Improving an antibody against a But2 domain protein

The target is the ubiquitin 3 binding protein But2 C-terminal domain-containing protein of the fungus Sphaerobolus stellatus, and the binder is an antibody Fv.

Target sequence, possibly a single domain: MHFQLSTILSLSILAVSTMASPQFLPGPGVTLSFADGTTEHFPFDTCIPSAEDGLGSTVTFATFSEAVICTLFNQADCDGTVSVPVPFPPIVPVPNPFVAGFIVNSATCSSV

Starting antibody: VH: EVQLVESGGGLVQPGGSLRLSCAASGFTLNDYAIHWVRQAPGKGLEWVASIDPGDGDTYYADSVKGRFTISADTSKNTAYLQMNSLRAEDTAVYYCARDGLPTPFSKIIYFRYWGQGTLVTVSS VL: DIQMTQSPSSLSASVGDRVTITCRASQSIYNYLAWYQQKPGKAPKLLIYSASKRMSGVPSRFSGSRSGTDFTLTISSLQPEDFATYYCQQGYRGLATITFGQGTKVEIK

This is the structural model for those sequences.
């Protein structure tokens, strides 16, 4: 018996288990999934804060309850250098959406 | 860092004209909406006019439509309020303020940064 | 046009009191409401936006809430620096107008 069942099963289960289900979103807004396995929810039209190391370094995925346009900032509190608007689709988890030509320290998203 | 400095206030007779300036620093004017808000002596706050970045769409309170014009000069990082046909009830401190989030895509307008105001007195 | 009815127009309170100020919008503005503090001779200062989001540096004793078209600013334990006039402001960009409440003056009892 020389099956790779455990490898296939482990990869399949892990991939499914690590993708957060959008059906558990707390309401309209953005849900961030962090590298430490925690999540946090932010309403649209609010400023998403960074912890200490920037959003791009700590966020693994984001899920948007609706189609959005986001703006990214190099400073806290949605200040400083402003990115071009970036669209994202609803529901589908988006890997690390906080990537710009600078370290992203805050962001805001609005539904389309 | 972010600063808004109003200038151009003063005493003017009824029917006269005045142009206010709002010099912005610490941010790019064309990324955010700019607003004028006034406060008559001893009274509350009244929104006057707004200008959106990019397309430059303008909005006015009914009390000033046809008399006031808001504009922006992105090369000078400065917004303006041209006030014509001034009336005694236009007497107020005029503040410029910046939107809290970049437009045009955010649905909320709130005034995160304010200047210190410039006084306009319309009196015979 | 949207009317913002703010109450009370004034109130007297002591340090340590819980203070509640309300605004009612004449139609739905969702969460698109802000609260400002203004001291005599100064420009207004933003406290809260989006009905309940406190600005950085604003003390946690300030909170905002919404129930339908009714909005509330609460100061849980009034401090000496909190004696000021407070304004609500609707800011739904889709409405092309911006409206303030008439203000609430909070005075020392």
């Amino acid at each position: 018996m020389h099956f790779q069942l455990s490898t296939i099963l482990s990869l399949s289960i892990l991939a499914v288990s690590t993708m957060a289900s959008p059906q558990f979103l707390p309401g309209p807004g953005v849900t961030l999934s962090f590298a430490d396995g925690t999540t946090e929810h932010f309403p649209f039209d609010t400023c998403i804060p960074s912890a200490e190391d920037g959003l791009g370094s700590t966020v693994t995925f984001a899920t948007f309850s609706e189609a959005v346009i986001c703006t990214l900032f190099n400073q806290a509190d949605c200040d400083g250098t402003v990115s071009v608007p970036v669209p994202f689709p609803p529901i589908v988890p988006v890997p690390n959406p906080f990537v710009a030509g600078f370290i992203v320290n805050s962001a805001t998203c609005s539904s389309v | 860092e972010v600063q808004l400095v109003e200038s151009g206030g003063g005493l003017v007779q009824p029917g006269g004209s005045l142009r206010l300036s709002c010099a912005a620093s610490g941010f790019t004017l064309n990324d955010y909406a700019i607003h004028w808000v006034r406060q008559a002596p001893g009274k509350g706050l009244e929104w006057v006019a707004s200008i959106d970045p990019g397309d430059g769409d303008t909005y006015y309170a009914d009390s000033v439509k046809g008399r006031f014009t808001i504009s922006a000069d992105t090369s000078k990082n400065t917004a303006y309020l041209q006030m014509n046909s001034l009336r005694a009830e236009d007497t107020a401190v005029y503040y410029c303020a910046r939107d809290g989030l970049p437009t045009p895509f955010s649905k909320i307008i709130y005034f995160r940064y304010w200047g210190q105001g410039t006084l306009v007195t319309v009196s015979s | 046009d949207i009317q913002m009815t703010q109450s009370p127009s004034s109130l007297s309170a002591s340090v340590g009191d819980r203070v509640t100020i309300t605004c009612r919008a004449s139609q739905s503005i969702y969460n698109y409401l802000a609260w400002y503090q203004q001291k005599p001779g100064k420009a207004p200062k933003l406290l809260i936006y989006s009905a309940s989001k406190r600005m950085s540096g604003v003390p946690s004793r300030f909170s905002g809430s919404r129930s339908g078209t009714d909005f509330t600013l609460t100061i849980s334990s009034l401090q000496p620096e909190d004696f000021a006039t407070y304004y609500c402001q609707q800011g739904y960009r889709g409405l092309a107008t911006i409206t303030f409440g008439q203000g609430t003056k909070v005075e020392i009892k």

The site combines strand residues, including Ile69 to Thr71 and Thr108 to Ser111, with loops bearing the acidic Asp45, Asp77 and Asp79. Numbering runs sequentially along each chain, without an antibody scheme. All structures and binding changes here are computed predictions, not laboratory measurements. Each round modifies the parent, the best design so far.

Round 1 makes heavy-chain Tyr32→Phe and Arg112→Lys. The tyrosine touches target Val82 and hydrogen-bonds to the Cys78 backbone, while the arginine forms salt bridges with Asp77 and Asp79. With these substitutions, the antibody is predicted to bind more tightly, and it becomes the parent. Phe32 keeps only Val82, Lys112 retains the Asp79 bridge and a bond to the Asp77 backbone, and the heavy-chain Ser106 backbone gains a bond to target Ser110. These contacts do not clearly explain the gain.

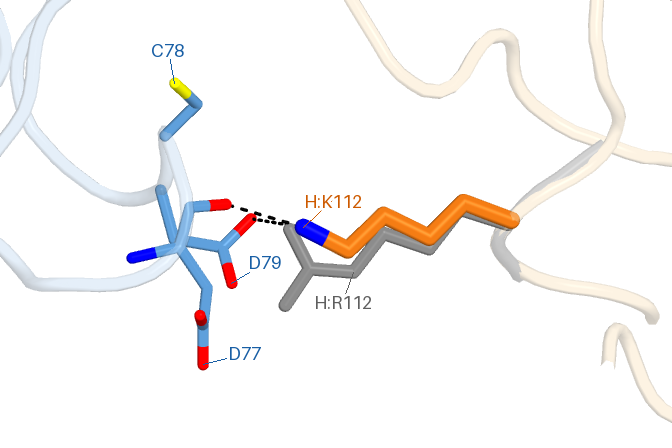
Heavy-chain Arg112→Lys, with the old side chain gray, the new one orange and target Asp77, Cys78 and Asp79 blue. These views use one predicted model apiece and draw its polar contacts as dashes; the text follows the consensus of the predictions, so the two can differ.

Round 2 tries heavy-chain Asp31→Asn and Lys107→Asp. The aspartate rests on target Val82, and the lysine hydrogen-bonds to Ser111 and, through its backbone, Asp45. The predicted effect is a large reduction in binding, so the parent stays. Asn31 keeps its contact, but Asp107 loses Ser111 and brings negative charge beside Asp45, which probably repels it.

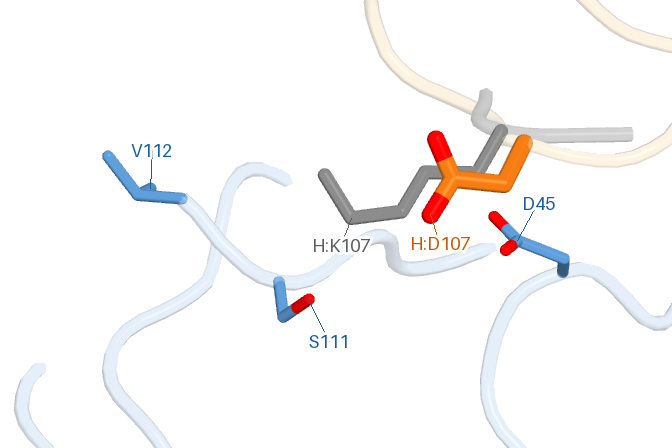
Heavy-chain Lys107→Asp beside target Asp45 and Ser111.

Round 3 pairs heavy-chain Ile108→His with light-chain Ser56→Tyr. The isoleucine lies against target Asp45, and the serine hydrogen-bonds to Asp77. The modelled interaction is roughly preserved, and the parent is retained. Both new residues only graze those partners, suggesting that neither original contact is essential.

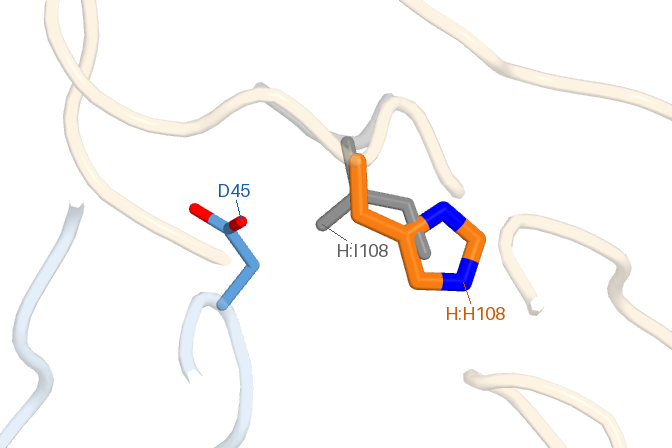
Heavy-chain Ile108→His beside target Asp45.

Round 4 makes heavy-chain Phe32→Tyr, next to target Val82, and light-chain Tyr49→Gly, whose framework tyrosine lies on target Thr46 and bonds to the Cys47 backbone. The computed verdict is strongly destabilizing for binding, and both are dropped. Heavy-chain Tyr32 regains its Cys78 bond, but Gly49 makes no lasting contact. Losing the framework ring is the likelier cause.

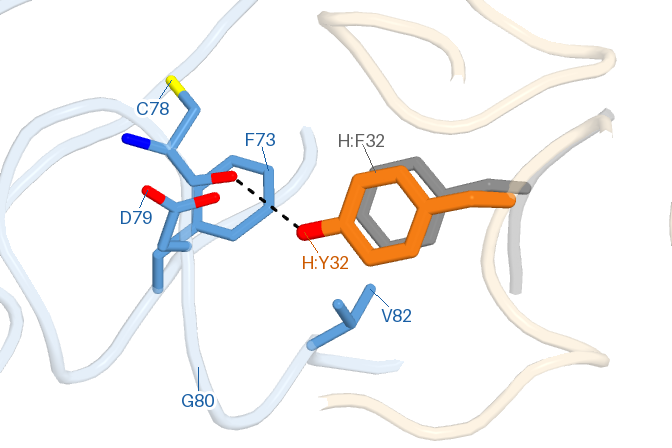
Heavy-chain Phe32→Tyr near target Cys78 and Val82.

Round 5 tests light-chain Tyr32→Lys and Ser56→Leu. In this parent the tyrosine just brushes target Asp45, and the serine bonds to Asp77. Following these changes, the antibody is expected to bind far less tightly, so the parent stands. Lys32 forms a salt bridge with Asp45, while Leu56 loses the hydrogen bond and light-chain Lys53 leaves target Thr46. The cause is unclear, but an added charge pair evidently guarantees nothing.

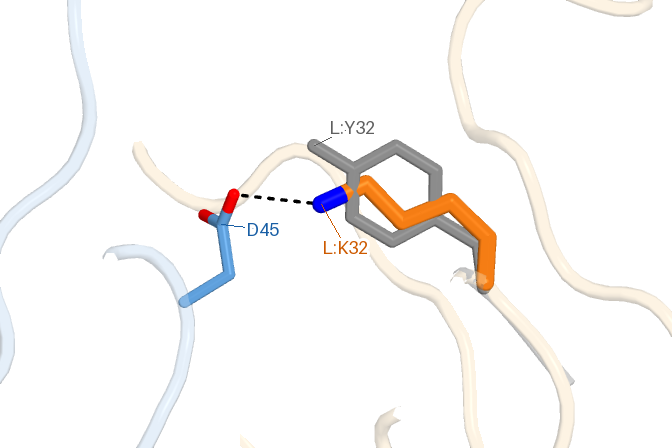
Light-chain Tyr32→Lys beside target Asp45.

Round 6 makes heavy-chain Asn30→Ser and Phe105→Thr. The asparagine has no stable contact, while the phenylalanine, in CDR-H3, covers target Ile69 and Pro85 and bonds through its backbone to Ser110. Once both are in place, predicted binding is tighter, and this variant becomes the parent. Ser30 remains unengaged, but Thr105 fits against Ile69, Cys70 and Thr71, hydrogen-bonding to the last. A small hydroxyl-bearing side chain plausibly suits this strand, although its effect is not isolated.

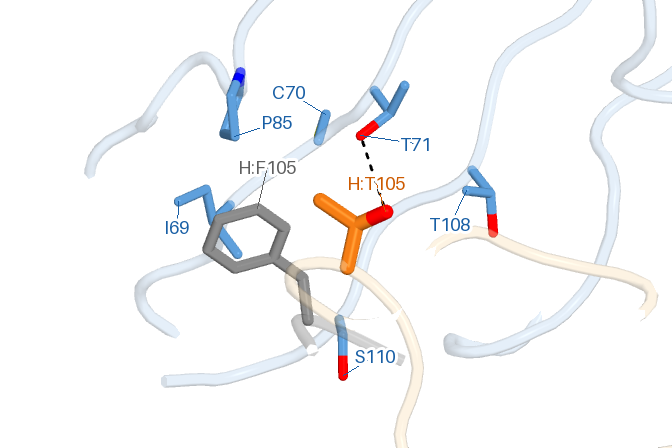
Heavy-chain Phe105→Thr near target Ile69, Cys70, Thr71 and Pro85.

Round 7 tries heavy-chain Thr105→Phe and Lys107→Arg. The threonine holds the target's Thr71 strand, and the lysine lies on Asp45 and bonds to both the backbone and side chain of Ser111. The computed effect is a steep drop in binding, and neither is kept. Phe105 resumes its earlier contacts at the expense of Thr71, while Arg107 loses the Asp45 packing and the Ser111 backbone bond. Either substitution could be responsible.

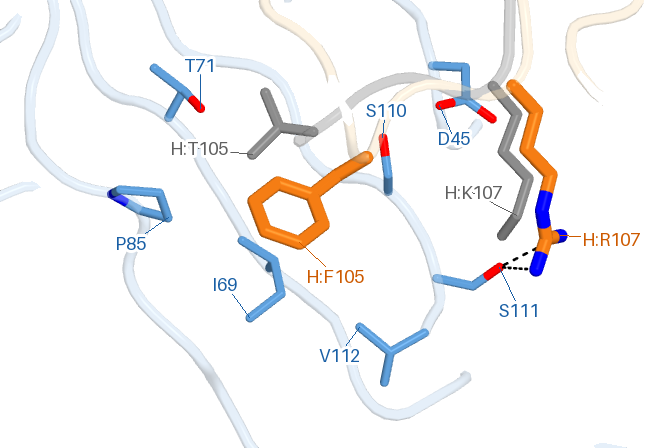
Heavy-chain Thr105→Phe and Lys107→Arg with target Asp45, Ile69, Thr71 and Ser111.

Round 8 combines heavy-chain Lys112→Gly with light-chain Ser50→Gly. The lysine engages target Asp77 and Asp79, whereas the serine hardly reaches Thr46. The predicted interaction is greatly weakened, leaving the parent in place. No reliable bound arrangement emerges, so blaming the lost positive charge is only an inference.

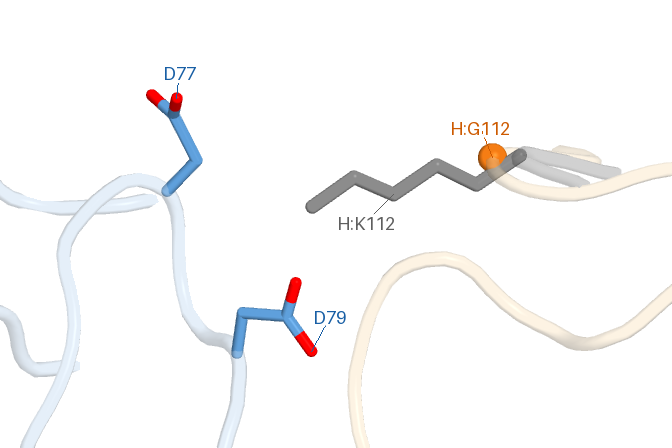
Heavy-chain Lys112→Gly with target Asp77 and Asp79.

Round 9 makes heavy-chain Asp31→Arg and Thr105→Arg, whose original residues touch target Val82 and the Thr71 strand, respectively. The pair is predicted to be highly destabilizing for binding and is discarded. Arg31 bonds to the target's Ser83 backbone, Arg105 keeps only Ile69, and heavy-chain Arg98 loses its salt bridge to target Asp79. The long side chains may unsettle the surrounding fit.

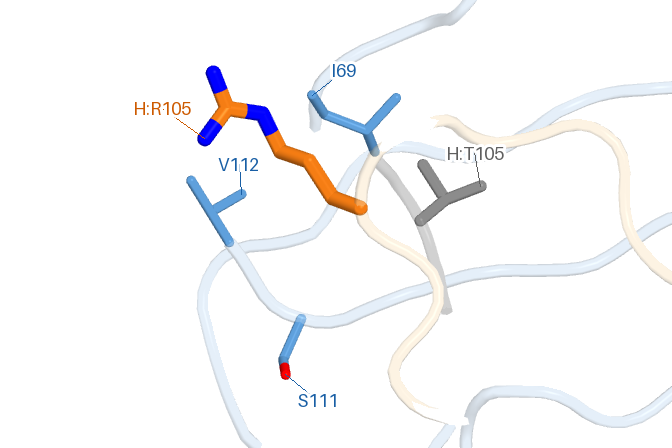
Heavy-chain Thr105→Arg near target Ile69 and Ser111, with the old binder laid onto the new pose.

Round 10 tests heavy-chain Thr105→Phe, on the target's Thr71 strand, with Lys107→Gly, next to target Asp45 and Ser111. After these substitutions, binding is expected to be much looser, and the parent remains. Phe105 again forfeits Thr71, and Gly107 keeps only its backbone bond to Asp45. Both parental side chains may contribute, but their shares cannot be separated.

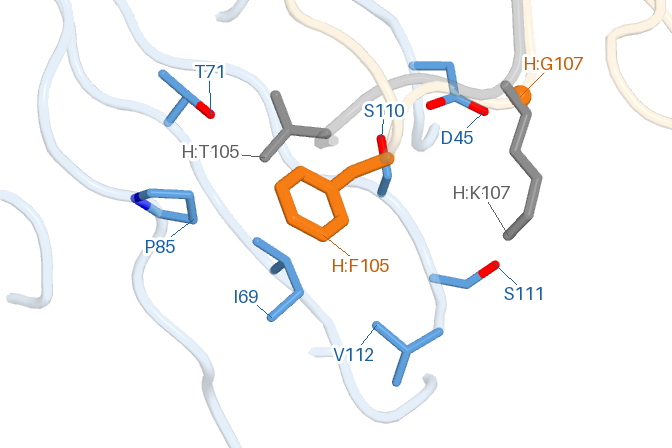
Heavy-chain Thr105→Phe and Lys107→Gly with target Asp45, Ile69, Thr71 and Ser111.

Round 11 makes heavy-chain Asp31→Thr and Leu101→Lys. The aspartate touches target Val82, and the leucine nestles among Asp45, Thr46, Cys78 and Thr108. With this pair, the antibody is predicted to bind far more loosely, so it is set aside. The complex is too uncertain to read contacts from. Possibly a charged group is poorly tolerated in the leucine's niche, despite the nearby acid.

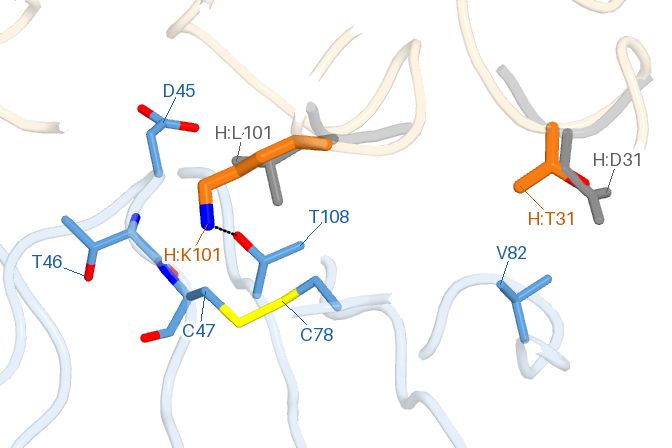
Heavy-chain Leu101→Lys and Asp31→Thr with target Asp45, Cys78, Val82 and Thr108.

Round 12 tries heavy-chain Arg98→His and Thr105→Ile. The arginine pairs with target Asp79, and the threonine bonds to Thr71. The modelled effect is a large loss of binding, and the parent is kept. The antibody shifts on the target, His98 loses contact, and Ile105 touches Ile69 and Ser110 but not Thr71. The missing charge and hydroxyl may both matter.

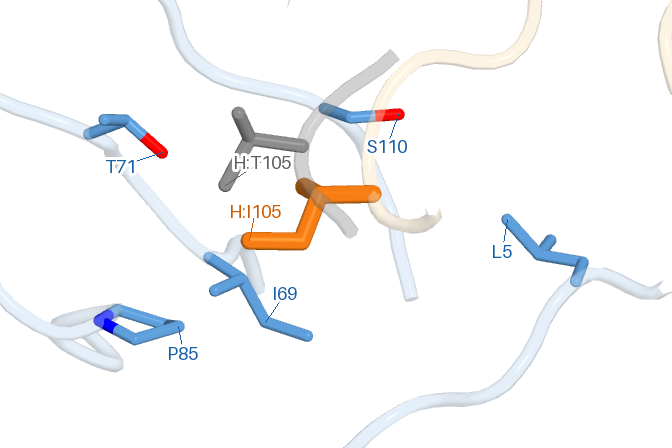
Heavy-chain Thr105→Ile near target Ile69, Thr71 and Ser110, with the old binder laid onto the new pose.

Round 13 makes heavy-chain Phe32→Tyr and Pro104→Thr, whose original residues rest on target Val82 and Pro85, respectively. The predicted interaction is strengthened, and both pass into the parent. Tyr32 adds back its bond to the Cys78 backbone, while Thr104 only skims Ile69 and Pro85. The bond may help, or removing proline may relax the loop. Since round 1 improves while removing this same tyrosine, credit remains uncertain.

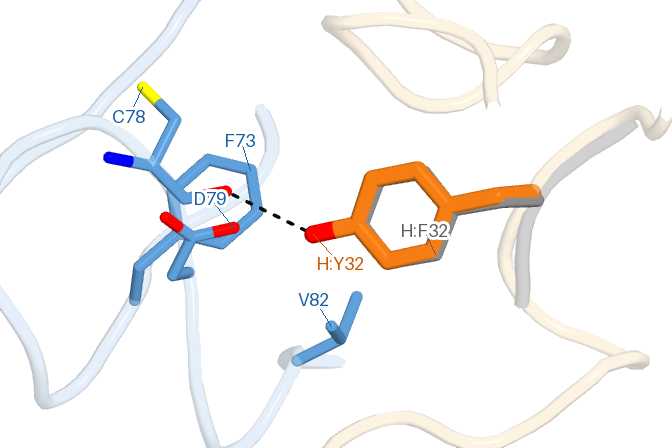
Heavy-chain Phe32→Tyr near target Cys78 and Val82.

Round 14 pairs heavy-chain Tyr113→Leu with light-chain Ser56→Tyr. Tyr113 lies against target Asp79 and hydrogen-bonds to it, while the serine now scarcely meets Asp77. The computed verdict is sharply destabilizing for binding, and neither is adopted. Neither new residue holds the target. Because Ser56→Tyr appears tolerated in round 3, losing Tyr113 is the likelier cause.

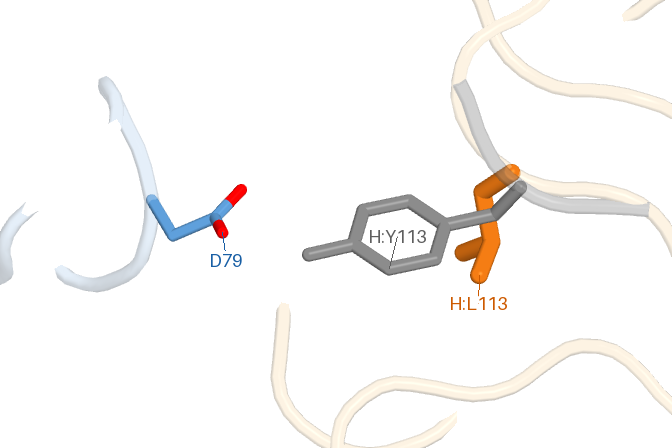
Heavy-chain Tyr113→Leu beside target Asp79.

Round 15 tests heavy-chain Leu101→Phe, in the niche by target Cys78 and Thr108, with Tyr113→Leu, at target Asp79. Following these changes, predicted binding is much weaker, so the parent stays. Phe101 additionally reaches Cys47, but Leu113 is disengaged, and heavy-chain Tyr32, Lys107 and Ile108 lose contacts. The absent Tyr113 could explain the result, though the larger ring at 101 may also disturb its neighbors.

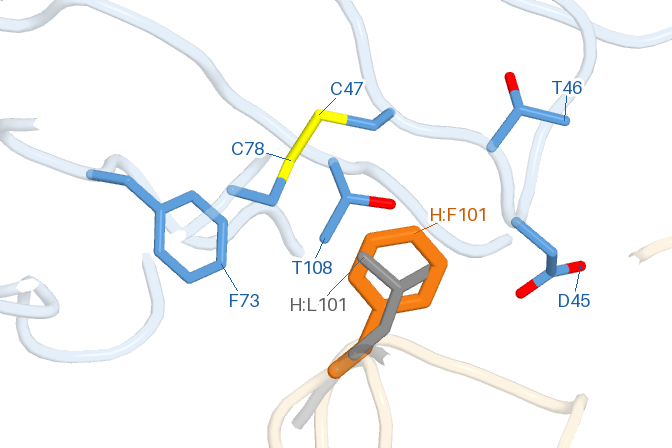
Heavy-chain Leu101→Phe among target Asp45, Thr46, Cys47, Cys78 and Thr108.

Round 16 makes heavy-chain Arg98→Ser and Ser106→Lys. The arginine bridges to target Asp79, and the serine lightly touches Asp45 and Ser110. Once these are introduced, the antibody is expected to bind far more loosely, and both are rejected. Its placement is uncertain, but loss of the Arg98 salt bridge would fit rounds 9 and 12.

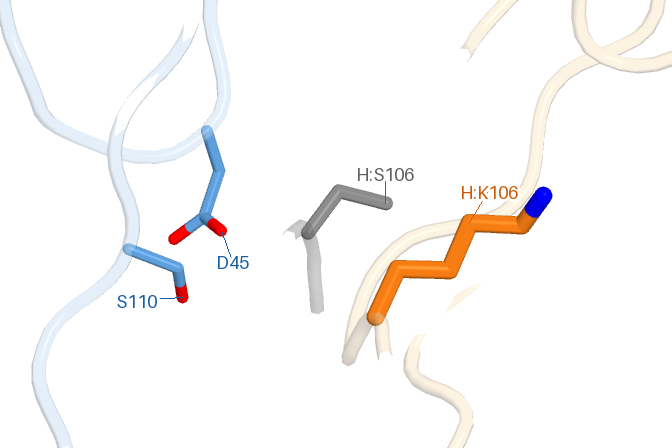
Heavy-chain Ser106→Lys near target Asp45 and Ser110, with the variant laid onto the parent's pose.

Round 17 tries light-chain Tyr49→Arg and Lys53→Ser. Both original residues lean on target Thr46, and the tyrosine also bonds to the Cys47 backbone. The predicted effect is a large reduction in binding, leaving the parent unchanged. No trustworthy complex results, though round 4 also points toward the lost tyrosine.

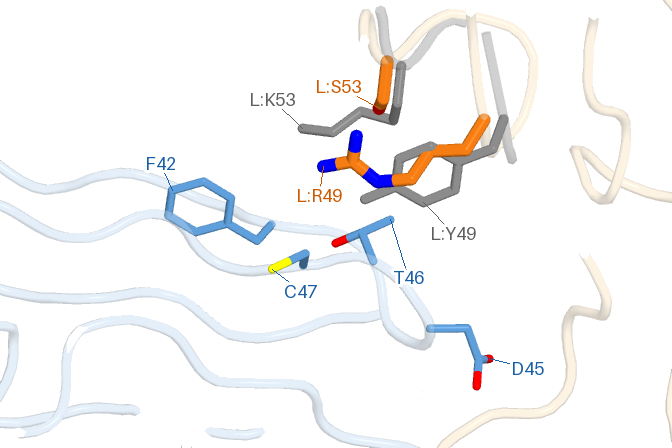
Light-chain Tyr49→Arg and Lys53→Ser near target Thr46 and Cys47.

The best design is the one from round 13, carrying heavy-chain Asn30→Ser, Pro104→Thr, Phe105→Thr and Arg112→Lys, with Tyr32 restored. It is predicted to bind far better than the start, through a confidently modelled interface.

Final antibody: VH: EVQLVESGGGLVQPGGSLRLSCAASGFTLSDYAIHWVRQAPGKGLEWVASIDPGDGDTYYADSVKGRFTISADTSKNTAYLQMNSLRAEDTAVYYCARDGLPTTTSKIIYFKYWGQGTLVTVSS VL: DIQMTQSPSSLSASVGDRVTITCRASQSIYNYLAWYQQKPGKAPKLLIYSASKRMSGVPSRFSGSRSGTDFTLTISSLQPEDFATYYCQQGYRGLATITFGQGTKVEIK

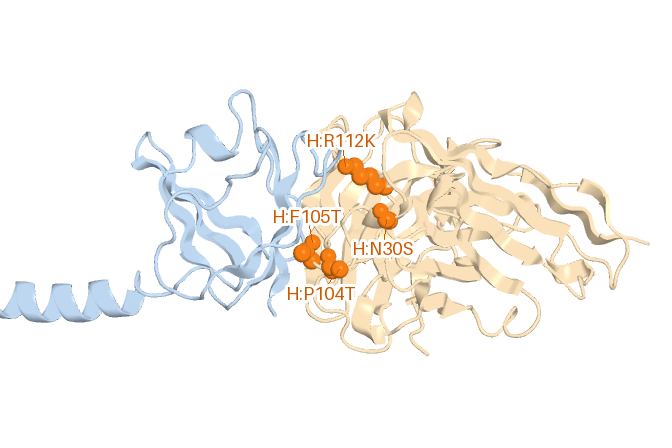
The final complex, with the target pale blue, the antibody pale orange and side chains that differ from the start as orange spheres.

The predictions favor an interface led by heavy-chain CDR-H3, although paired substitutions leave individual roles inferred. On that chain, they favor positive Arg98 and Lys112 and hydrogen-bonding Tyr113 around target Asp79, hydrophobic Leu101 by target Cys78 and Thr108, small polar Thr105 against target Thr71, and Lys107 between target Asp45 and Ser111. On the light chain, they favor aromatic Tyr49 over target Thr46 and Cys47, while position 56, like heavy-chain 108, seems more forgiving. They disfavor an acid at heavy-chain 107, a charge at 101, bulk at 105, and stripping away the side chains that hold target Asp79 or Thr46.